# Reshaping an antibody Fv against RBM26

The target was human RNA-binding protein 26 (RBM26).

Target sequence: TKLELRKVPPELNNISKLNEHFSRFGTLVNLQVAYNGDPEGALIQFATYEEAKKAISSTEAVLNNRFIKVYWHRE

Starting Fv, numbered sequentially along each chain: VH: QVQLQESGAGLVKPSETLSLTCGVAGGSFSGYYWSWIRQPPGKGLEWIGEIYHSGSTNYNPSLKSRVTISVDTSKSQFSLKLSSVTAADTAVYYCARSPFFDYGDTGWFDYWGQGTLVTVSS VL: DIQMTQSPSILSASVGDRVTITCRASQSISSWLAWYQQKPGKAPTLVIYDASSLESGVPSRFSGTESGTEFTLTISSLQPDDFATYYCQQYDRYPLTFGQGTKLEIK

Backbone model:
């Protein structure tokens, strides 16, 4: 249910911007900016797997930046 | 297979607007970023900007105030307008395609048009 | 902006030579680098993407490697068709930027 972002420009790496983009795919239950000490990193957690799958399967760039990388979070 | 072709006026007067169209044949328009790239004679390549089929754009900050890129998906075309041109804008202008199939698979240009020279001259 | 610096600017070589062209990024770009070949009067064509992946239809004598912020294009045995100008291009972040080019010419 967790997605990890990398290479988010610091000016876009804030709760408001990330919520604006990702909430269209479902309910966010956790959102961490500067994840794991990386100022360009973020963690996005949806309530369900299907919502997370919809988000990572999107054909739209995150925050209109196609170089932002999206991965399934591995625990 | 996929072919890109630039068209438009090859001579533009200073202070006027450079306008080009790229026609795309032989492939899907969706799932790709469509870019304009220019090359002044005898010099290197400069990325101008890009557009997605949704109409979303990104521009080189050095040109952003003068650049508009637009798309007409029904005609499989995208266009460039560059306003207030000077002699420094004389270049061969290329259109090019960049894939965006997933978040790790993007950024290079796999197909290019043949290029069209635009000269800015009185 | 990420600056891409190529060296040498001009490289003279003979058919059969092994040649290397270097591109250095001003900061880390991971493996997000492509190499292009451009012949006079023609558009660039993709040779290498993701620093080391060979584009379909490109001869196996072309290869790419990386170490830190330095990227190298190698042609193991130069052929007549390989005399051209080569450009690197980073796609780690906006704006997309190219190296200034390396002209590979016949000795």
């Amino acid at each position: 249910t967790k997605l990890e972002l990398r290479k988010v420009p610091p000016e876009l790496n804030n709760i408001s911007k990330l919520n604006e983009h990702f909430s269209r795919f479902g309910t966010l239950v956790n959102l961490q900016v500067a994840y794991n000490g990386d100022p360009e990193g973020a963690l996005i957690q949806f309530a369900t797997y299907e919502e997370a799958k919809k988000a990572i399967s999107s054909t739209e760039a995150v925050l209109n930046n196609r170089f932002i990388k999206v991965y399934w979070h591995r625990e | 297979q996929v072919q890109l072709q630039e068209s438009g006026a090859g001579l533009v007067k200073p202070s006027e607007t450079l306008s080009l169209t790229c026609g795309v044949a032989g492939g899907s328009f969706s799932g790709y970023y469509w870019s304009w790239i220019r090359q002044p004679p005898g010099k290197g390549l400069e990325w101008i900007g890009e557009i997605y089929h949704s109409g979303s754009t990104n521009y080189n900050p050095s040109l952003k105030s003068r650049v508009t890129i637009s798309v007409d998906t029904s005609k499989s075309q995208f266009s460039l307008k560059l306003s207030s041109v000077t002699a420094a804008d004389t270049a061969v202008y290329y259109c090019a395609r960049s894939p965006f199939f997933d978040y790790g698979d993007t950024g290079w240009f796999d197909y290019w048009g043949q290029g069209t020279l635009v000269t800015v001259s009185s | 902006d990420i600056q891409m610096t190529q060296s040498p600017s001009i490289l003279s070589a003979s058919v059969g030579d092994r040649v290397t062209i270097t591109c250095r990024a001003s900061q880390s770009i991971s493996s997000w680098l492509a190499w292009y070949q451009q012949k006079p009067g023609k558009a660039p064509t993709l040779v290498i993407y993701d620093a080391s992946s060979l584009e379909s239809g490109v001869p196996s004598r072309f290869s790419g490697t990386e170490s830190g912020t330095e990227f190298t294009l190698t042609i193991s045995s130069l052929q007549p068709d390989d005399f051209a100008t080569y450009y690197c291009q980073q796609y780690d972040r906006y704006p997309l930027t190219f190296g200034q080019g390396t002209k590979l010419e016949i000795k």

All structures here were modeled, so read every effect on binding as a prediction, not a measurement.

## CDR-H3 and the light-chain loops

Design 1 combined VH G104T with VL S30D and L96F. VH Gly104 in CDR-H3 had grazed target Lys69, VL Ser30 in CDR-L1 had no lasting contact, and VL Leu96 in CDR-L3 had rested against target Phe67. Predicted affinity was far lower than that of the starting Fv, which remained the baseline.

VH Thr104 reached target Tyr71, VL Asp30 formed a salt bridge with target Lys7, and VL Phe96 pressed against target Arg66 and Phe67. Meanwhile, VL Asp92 lost its backbone hydrogen bond to target Lys7. The larger ring may have crowded the interface, but this design alone could not separate the swaps.

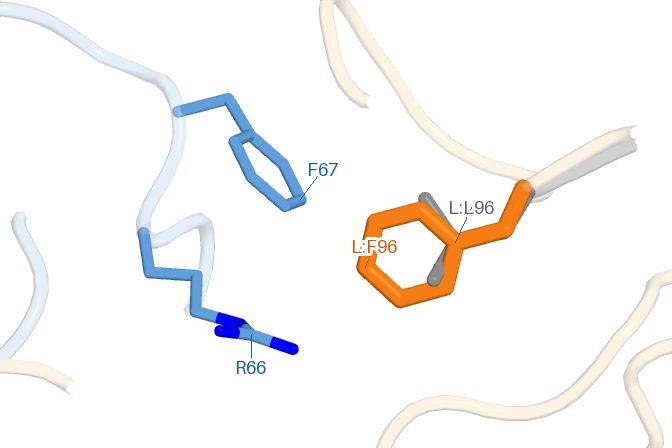
VL L96F beside target Arg66 and Phe67, with the old side chain gray, the new one orange and target residues blue. Dashes in these pictures mark polar contacts in a single prediction; the description keeps to bonds found in a majority of the models.

Design 2 made a single swap, VH G104E, at the glycine that grazed target Lys69. This binder was predicted to grip the target about as well as the baseline, and the swap was dropped. The glutamate lay against target Tyr71, but the cost of partly shielding its charge from water may have canceled any benefit.

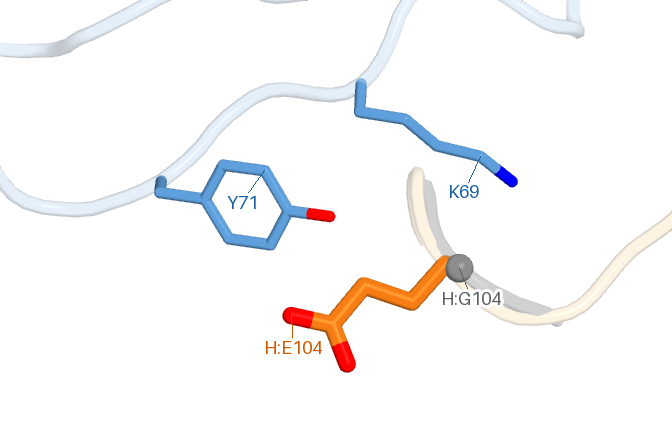
VH G104E with target Lys69 and Tyr71.

## CDR-H2 and CDR-H3

Design 3 paired VH G104T with VH S56N in CDR-H2, where the serine had only brushed target Asn64. The modeled interface became stronger, and this design became the baseline.

VH Asn56 settled against target Asn64, and VH Thr104 against target Tyr71. Next door, VH Tyr103 traded its packing against target Lys69 for Glu60 and Ala61. Either larger side chain could have helped by filling empty space.

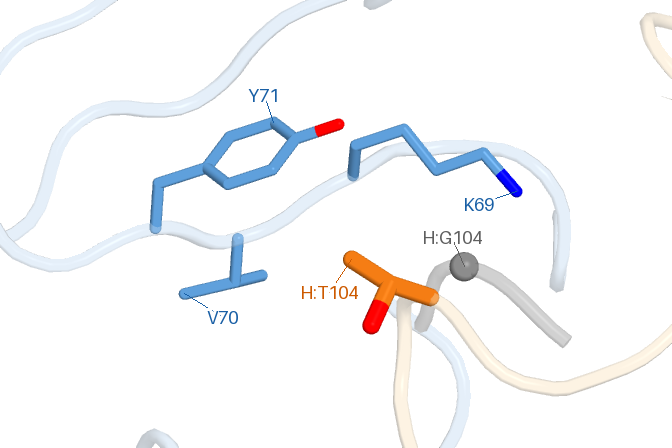
VH G104T with target Lys69, Val70 and Tyr71.

Design 4 applied VH N56S alone, removing the asparagine that leaned on target Asn64. The target was predicted to be engaged about as well as by the baseline, which kept its asparagine. The serine gave up most of that contact at no clear cost, pointing to VH Thr104 as the main source of the earlier gain.

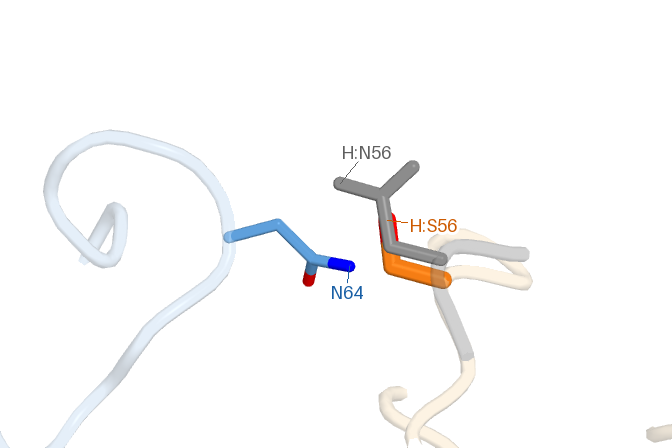
VH N56S beside target Asn64.

Design 5 introduced VH E50W and Y103A. VH Glu50 in CDR-H2 had formed a salt bridge with target Arg66. VH Tyr103 had nestled among target Ile56, Glu60, Ala61, Val62 and Val70, hydrogen-bonding to the Glu60 backbone. Computed affinity fell far below that of the baseline, and both swaps were discarded.

No reliable binding arrangement emerged, so new contacts could not be read. Losing a charge pair and a well-seated ring together was a plausible cause.

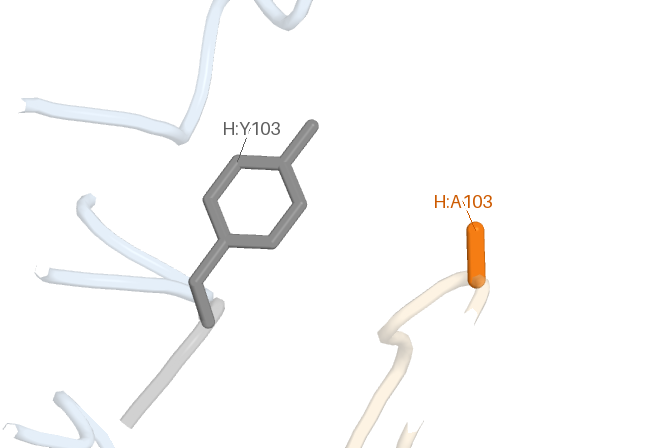
VH Y103A, with the old binder laid onto the new pose and no target residue near enough to draw.

## CDR-L1 and target Lys7

Design 6 tried VL S30D alone, at a serine that now skimmed target Lys7. This binder was predicted to grip the target better, and it became the baseline.

VL Asp30 joined VL Asp92 in salt-bridging the lysine, so charge pairing was the likely benefit. Two swaps from design 1 had now looked useful, leaving VL L96F as the chief suspect there, although it was never tested alone.

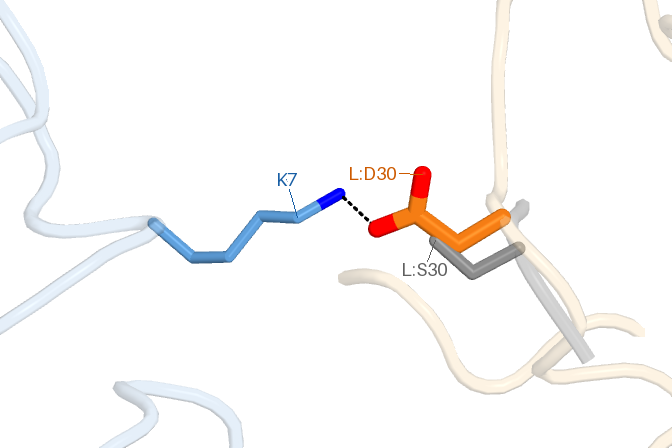
VL S30D beside target Lys7.

## VH position 56 and the CDR-H3 loop

Design 7 combined VH N56S and D105G. The asparagine had rested on target Asn64, while the CDR-H3 aspartate had no regular partner. The modeled interface became slightly weaker, and the baseline stood.

VH Ser56 hardly reached target Asn64, and VH Gly105 made no lasting contact. Since the serine had been tolerated before, a glycine loosening the loop was one possible explanation.

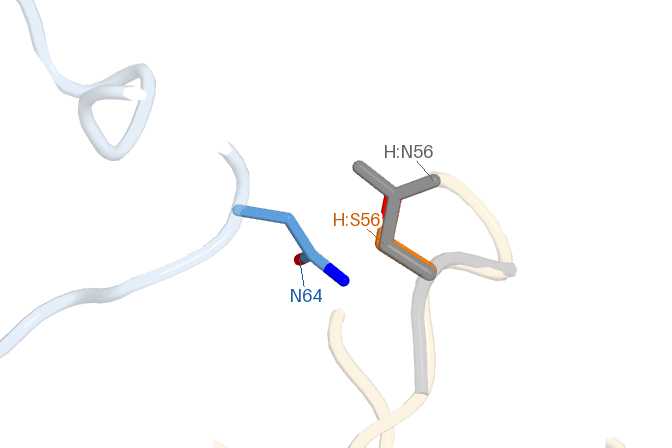
VH N56S near target Asn64.

Design 8 coupled the same VH N56S swap with VH T104V, at a threonine then lying against target Lys69 and Tyr71. The target was predicted to be engaged far worse than by the baseline, so neither swap was kept.

The valine held neither contact. Although VH Asp105 gained a salt bridge to target Lys69, hydrogen bonds vanished between VH Ser98 and target Arg66 and between VH Tyr103 and the target Glu60 backbone. Valine resembles threonine in shape but lacks its hydroxyl, suggesting that a purely nonpolar branched side chain here unsettled the loop.

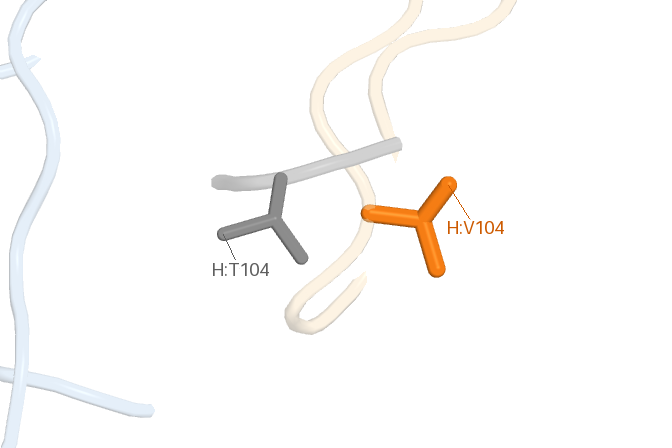
VH T104V, with the old binder superimposed on the new pose and no target residue within drawing range.

## Around target Arg66 and Phe67

Design 9 made VH E50Y with VL W32Y and Y94S. VH Glu50 had paired with target Arg66, VL Trp32 in CDR-L1 had covered target Lys69, and VL Tyr94 in CDR-L3 had touched target Asn65 and Phe67. Predicted affinity was far lower, and the baseline was unchanged.

The Fv could not be placed on the target with confidence. As in design 5, the salt-bridging glutamate was gone, but reduced aromatic packing may also have mattered.

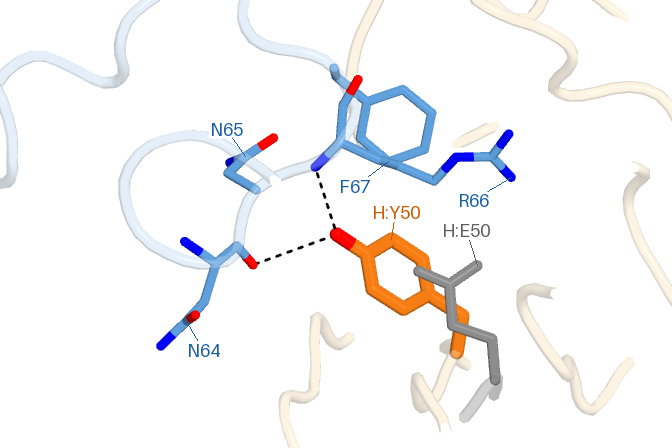
VH E50Y with target Asn64, Asn65, Arg66 and Phe67.

## The rim and target Thr59 and Glu60

Design 10 carried VH G31K in CDR-H1, VH N56S, VH F101Y and D102S in CDR-H3, and VL D50K in CDR-L2. Of the old residues, only VH Asn56 had a steady partner, target Asn64. This binder was predicted to grip the target better, and all five swaps entered the baseline.

VH Lys31 just reached target Thr59, VH Ser56 brushed target Asn64, and the others made no lasting contact. VH Thr106 regained its packing against target Arg66. These contacts did little to explain the gain, which might have reflected a more positive charge or altered loop shape.

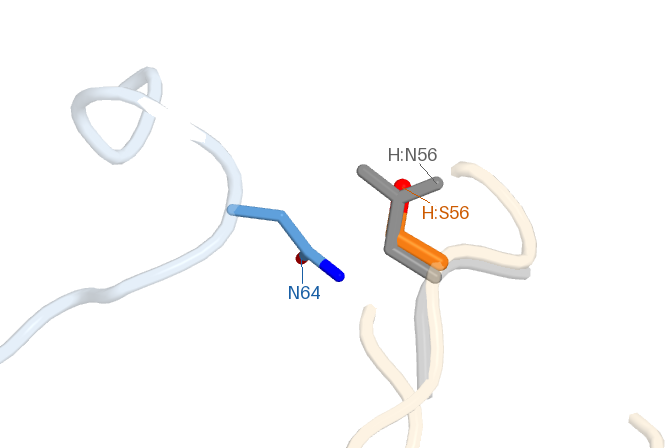
VH N56S next to target Asn64.

Design 11 introduced VH Y33R, T57Q and Y103F. VH Tyr33 in CDR-H1 had flanked target Arg66, and VH Thr57 in CDR-H2 had made a backbone hydrogen bond to target Asn64. VH Tyr103 had bonded to the target Glu60 backbone from its hydrophobic seat. The modeled interface became weaker, and the swaps were dropped.

VH Gln57 preserved its backbone bond, but VH Arg33 put a positive charge beside target Arg66. VH Phe103 still touched target Ile56, Val62 and Val70, yet had no hydroxyl to offer target Glu60. Repulsion and the missing bond were both plausible costs.

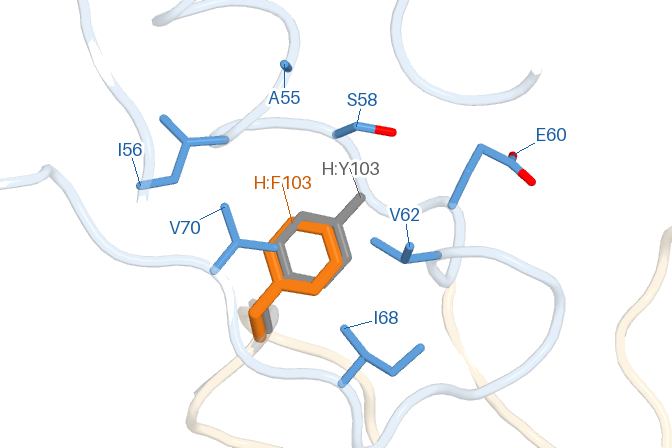
VH Y103F with target Ala55, Ile56, Ser58, Glu60, Val62, Ile68 and Val70.

Design 12 combined VH K31R, S54T and S102D. The lysine had grazed target Thr59, and neither serine, in CDR-H2 or CDR-H3, had a steady contact. The target was predicted to be engaged slightly worse, so the baseline stayed.

VH Arg31 lay more fully against target Thr59, while the other two still lacked partners. The contacts did not explain the dip, though the restored negative charge may have contributed.

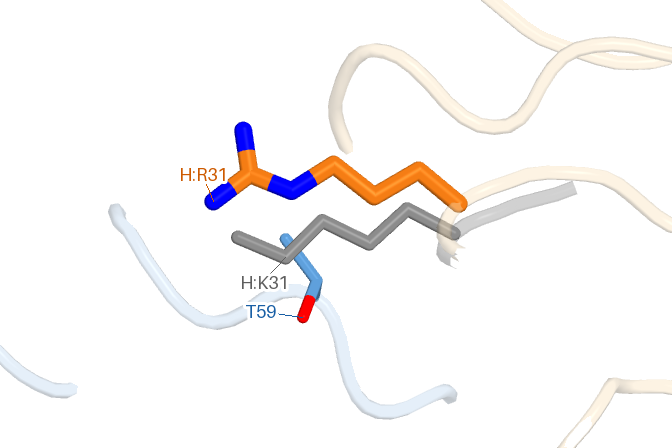
VH K31R beside target Thr59.

Design 13 repeated VH K31R and S54T, adding VH H53Y at a CDR-H2 histidine with no regular contact. Computed affinity seemed about the same as that of the baseline, which was retained. VH Arg31 again met target Thr59, VH Tyr53 skimmed target Thr59 and Glu60, and VH Thr54 brushed target Glu60. Such peripheral contacts apparently added little.

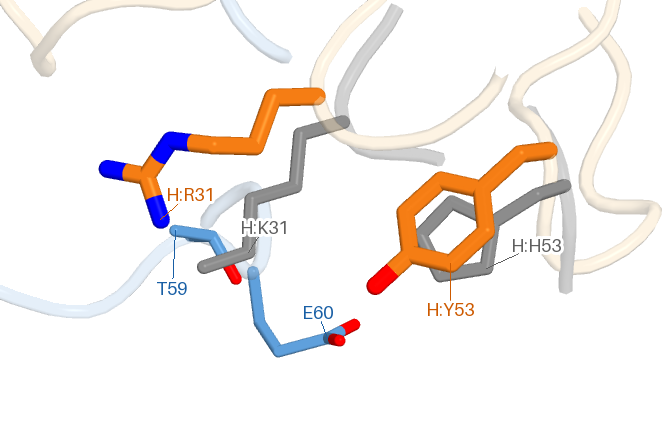
VH K31R and H53Y with target Thr59 and Glu60.

## VH Tyr103 and CDR-L3

Design 14 made VH Y103M with VL D92L and R93M. The tyrosine had contacted target Ile56, Ser58, Glu60, Val62, Lys69 and Val70. VL Asp92 had salt-bridged target Lys7, while VL Arg93, though near that lysine's like charge, had paired with target Glu40. This binder was predicted to grip the target far worse, and it was set aside.

Its placement was too uncertain to reveal contacts. Flexible, nonpolar side chains probably could not replace the ring and charge pairs, but no single swap could be blamed.

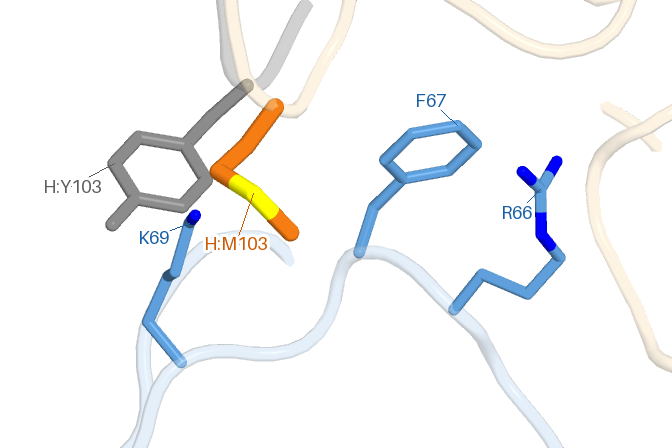
VH Y103M, with the old binder laid onto the new pose, alongside target Arg66, Phe67 and Lys69.

## The whole interface

Design 10 was the best overall, with predicted binding far better than the start. It carried VH G31K, F101Y, D102S and G104T, plus VL S30D and D50K.

Final Fv: VH: QVQLQESGAGLVKPSETLSLTCGVAGGSFSKYYWSWIRQPPGKGLEWIGEIYHSGSTNYNPSLKSRVTISVDTSKSQFSLKLSSVTAADTAVYYCARSPFYSYTDTGWFDYWGQGTLVTVSS VL: DIQMTQSPSILSASVGDRVTITCRASQSIDSWLAWYQQKPGKAPTLVIYKASSLESGVPSRFSGTESGTEFTLTISSLQPDDFATYYCQQYDRYPLTFGQGTKLEIK

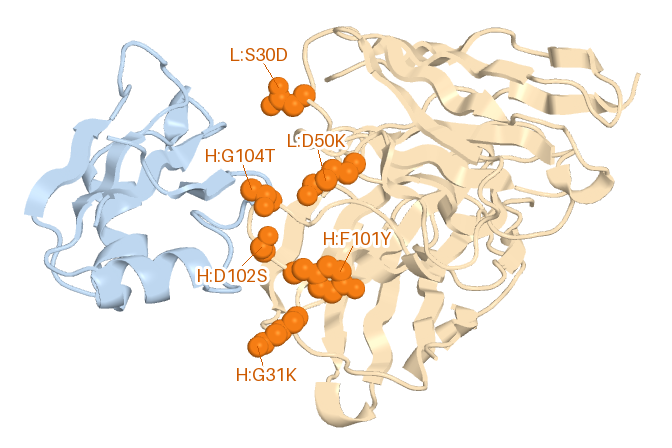
The final complex, with the target pale blue, the binder pale orange and side chains that differ from the start as orange spheres.

The predictions favored surrounding target Arg66 with an acid at VH 50, hydroxyls at VH 98 and 106, and rings at VH 33 and 100. Target Phe67 sat against VL Tyr91, Tyr94 and Leu96. They also favored tyrosine at VH 103 for hydrophobic packing plus a hydrogen bond, threonine at VH 104 against target Tyr71, and acids at VL 30 and 92 facing target Lys7.

Extra rim contacts offered little. Judging from combined swaps, the changes to avoid were aromatics at VH 50, positive charge at VH 33, valine at VH 104, more bulk at VL 96, and loss of VH Tyr103.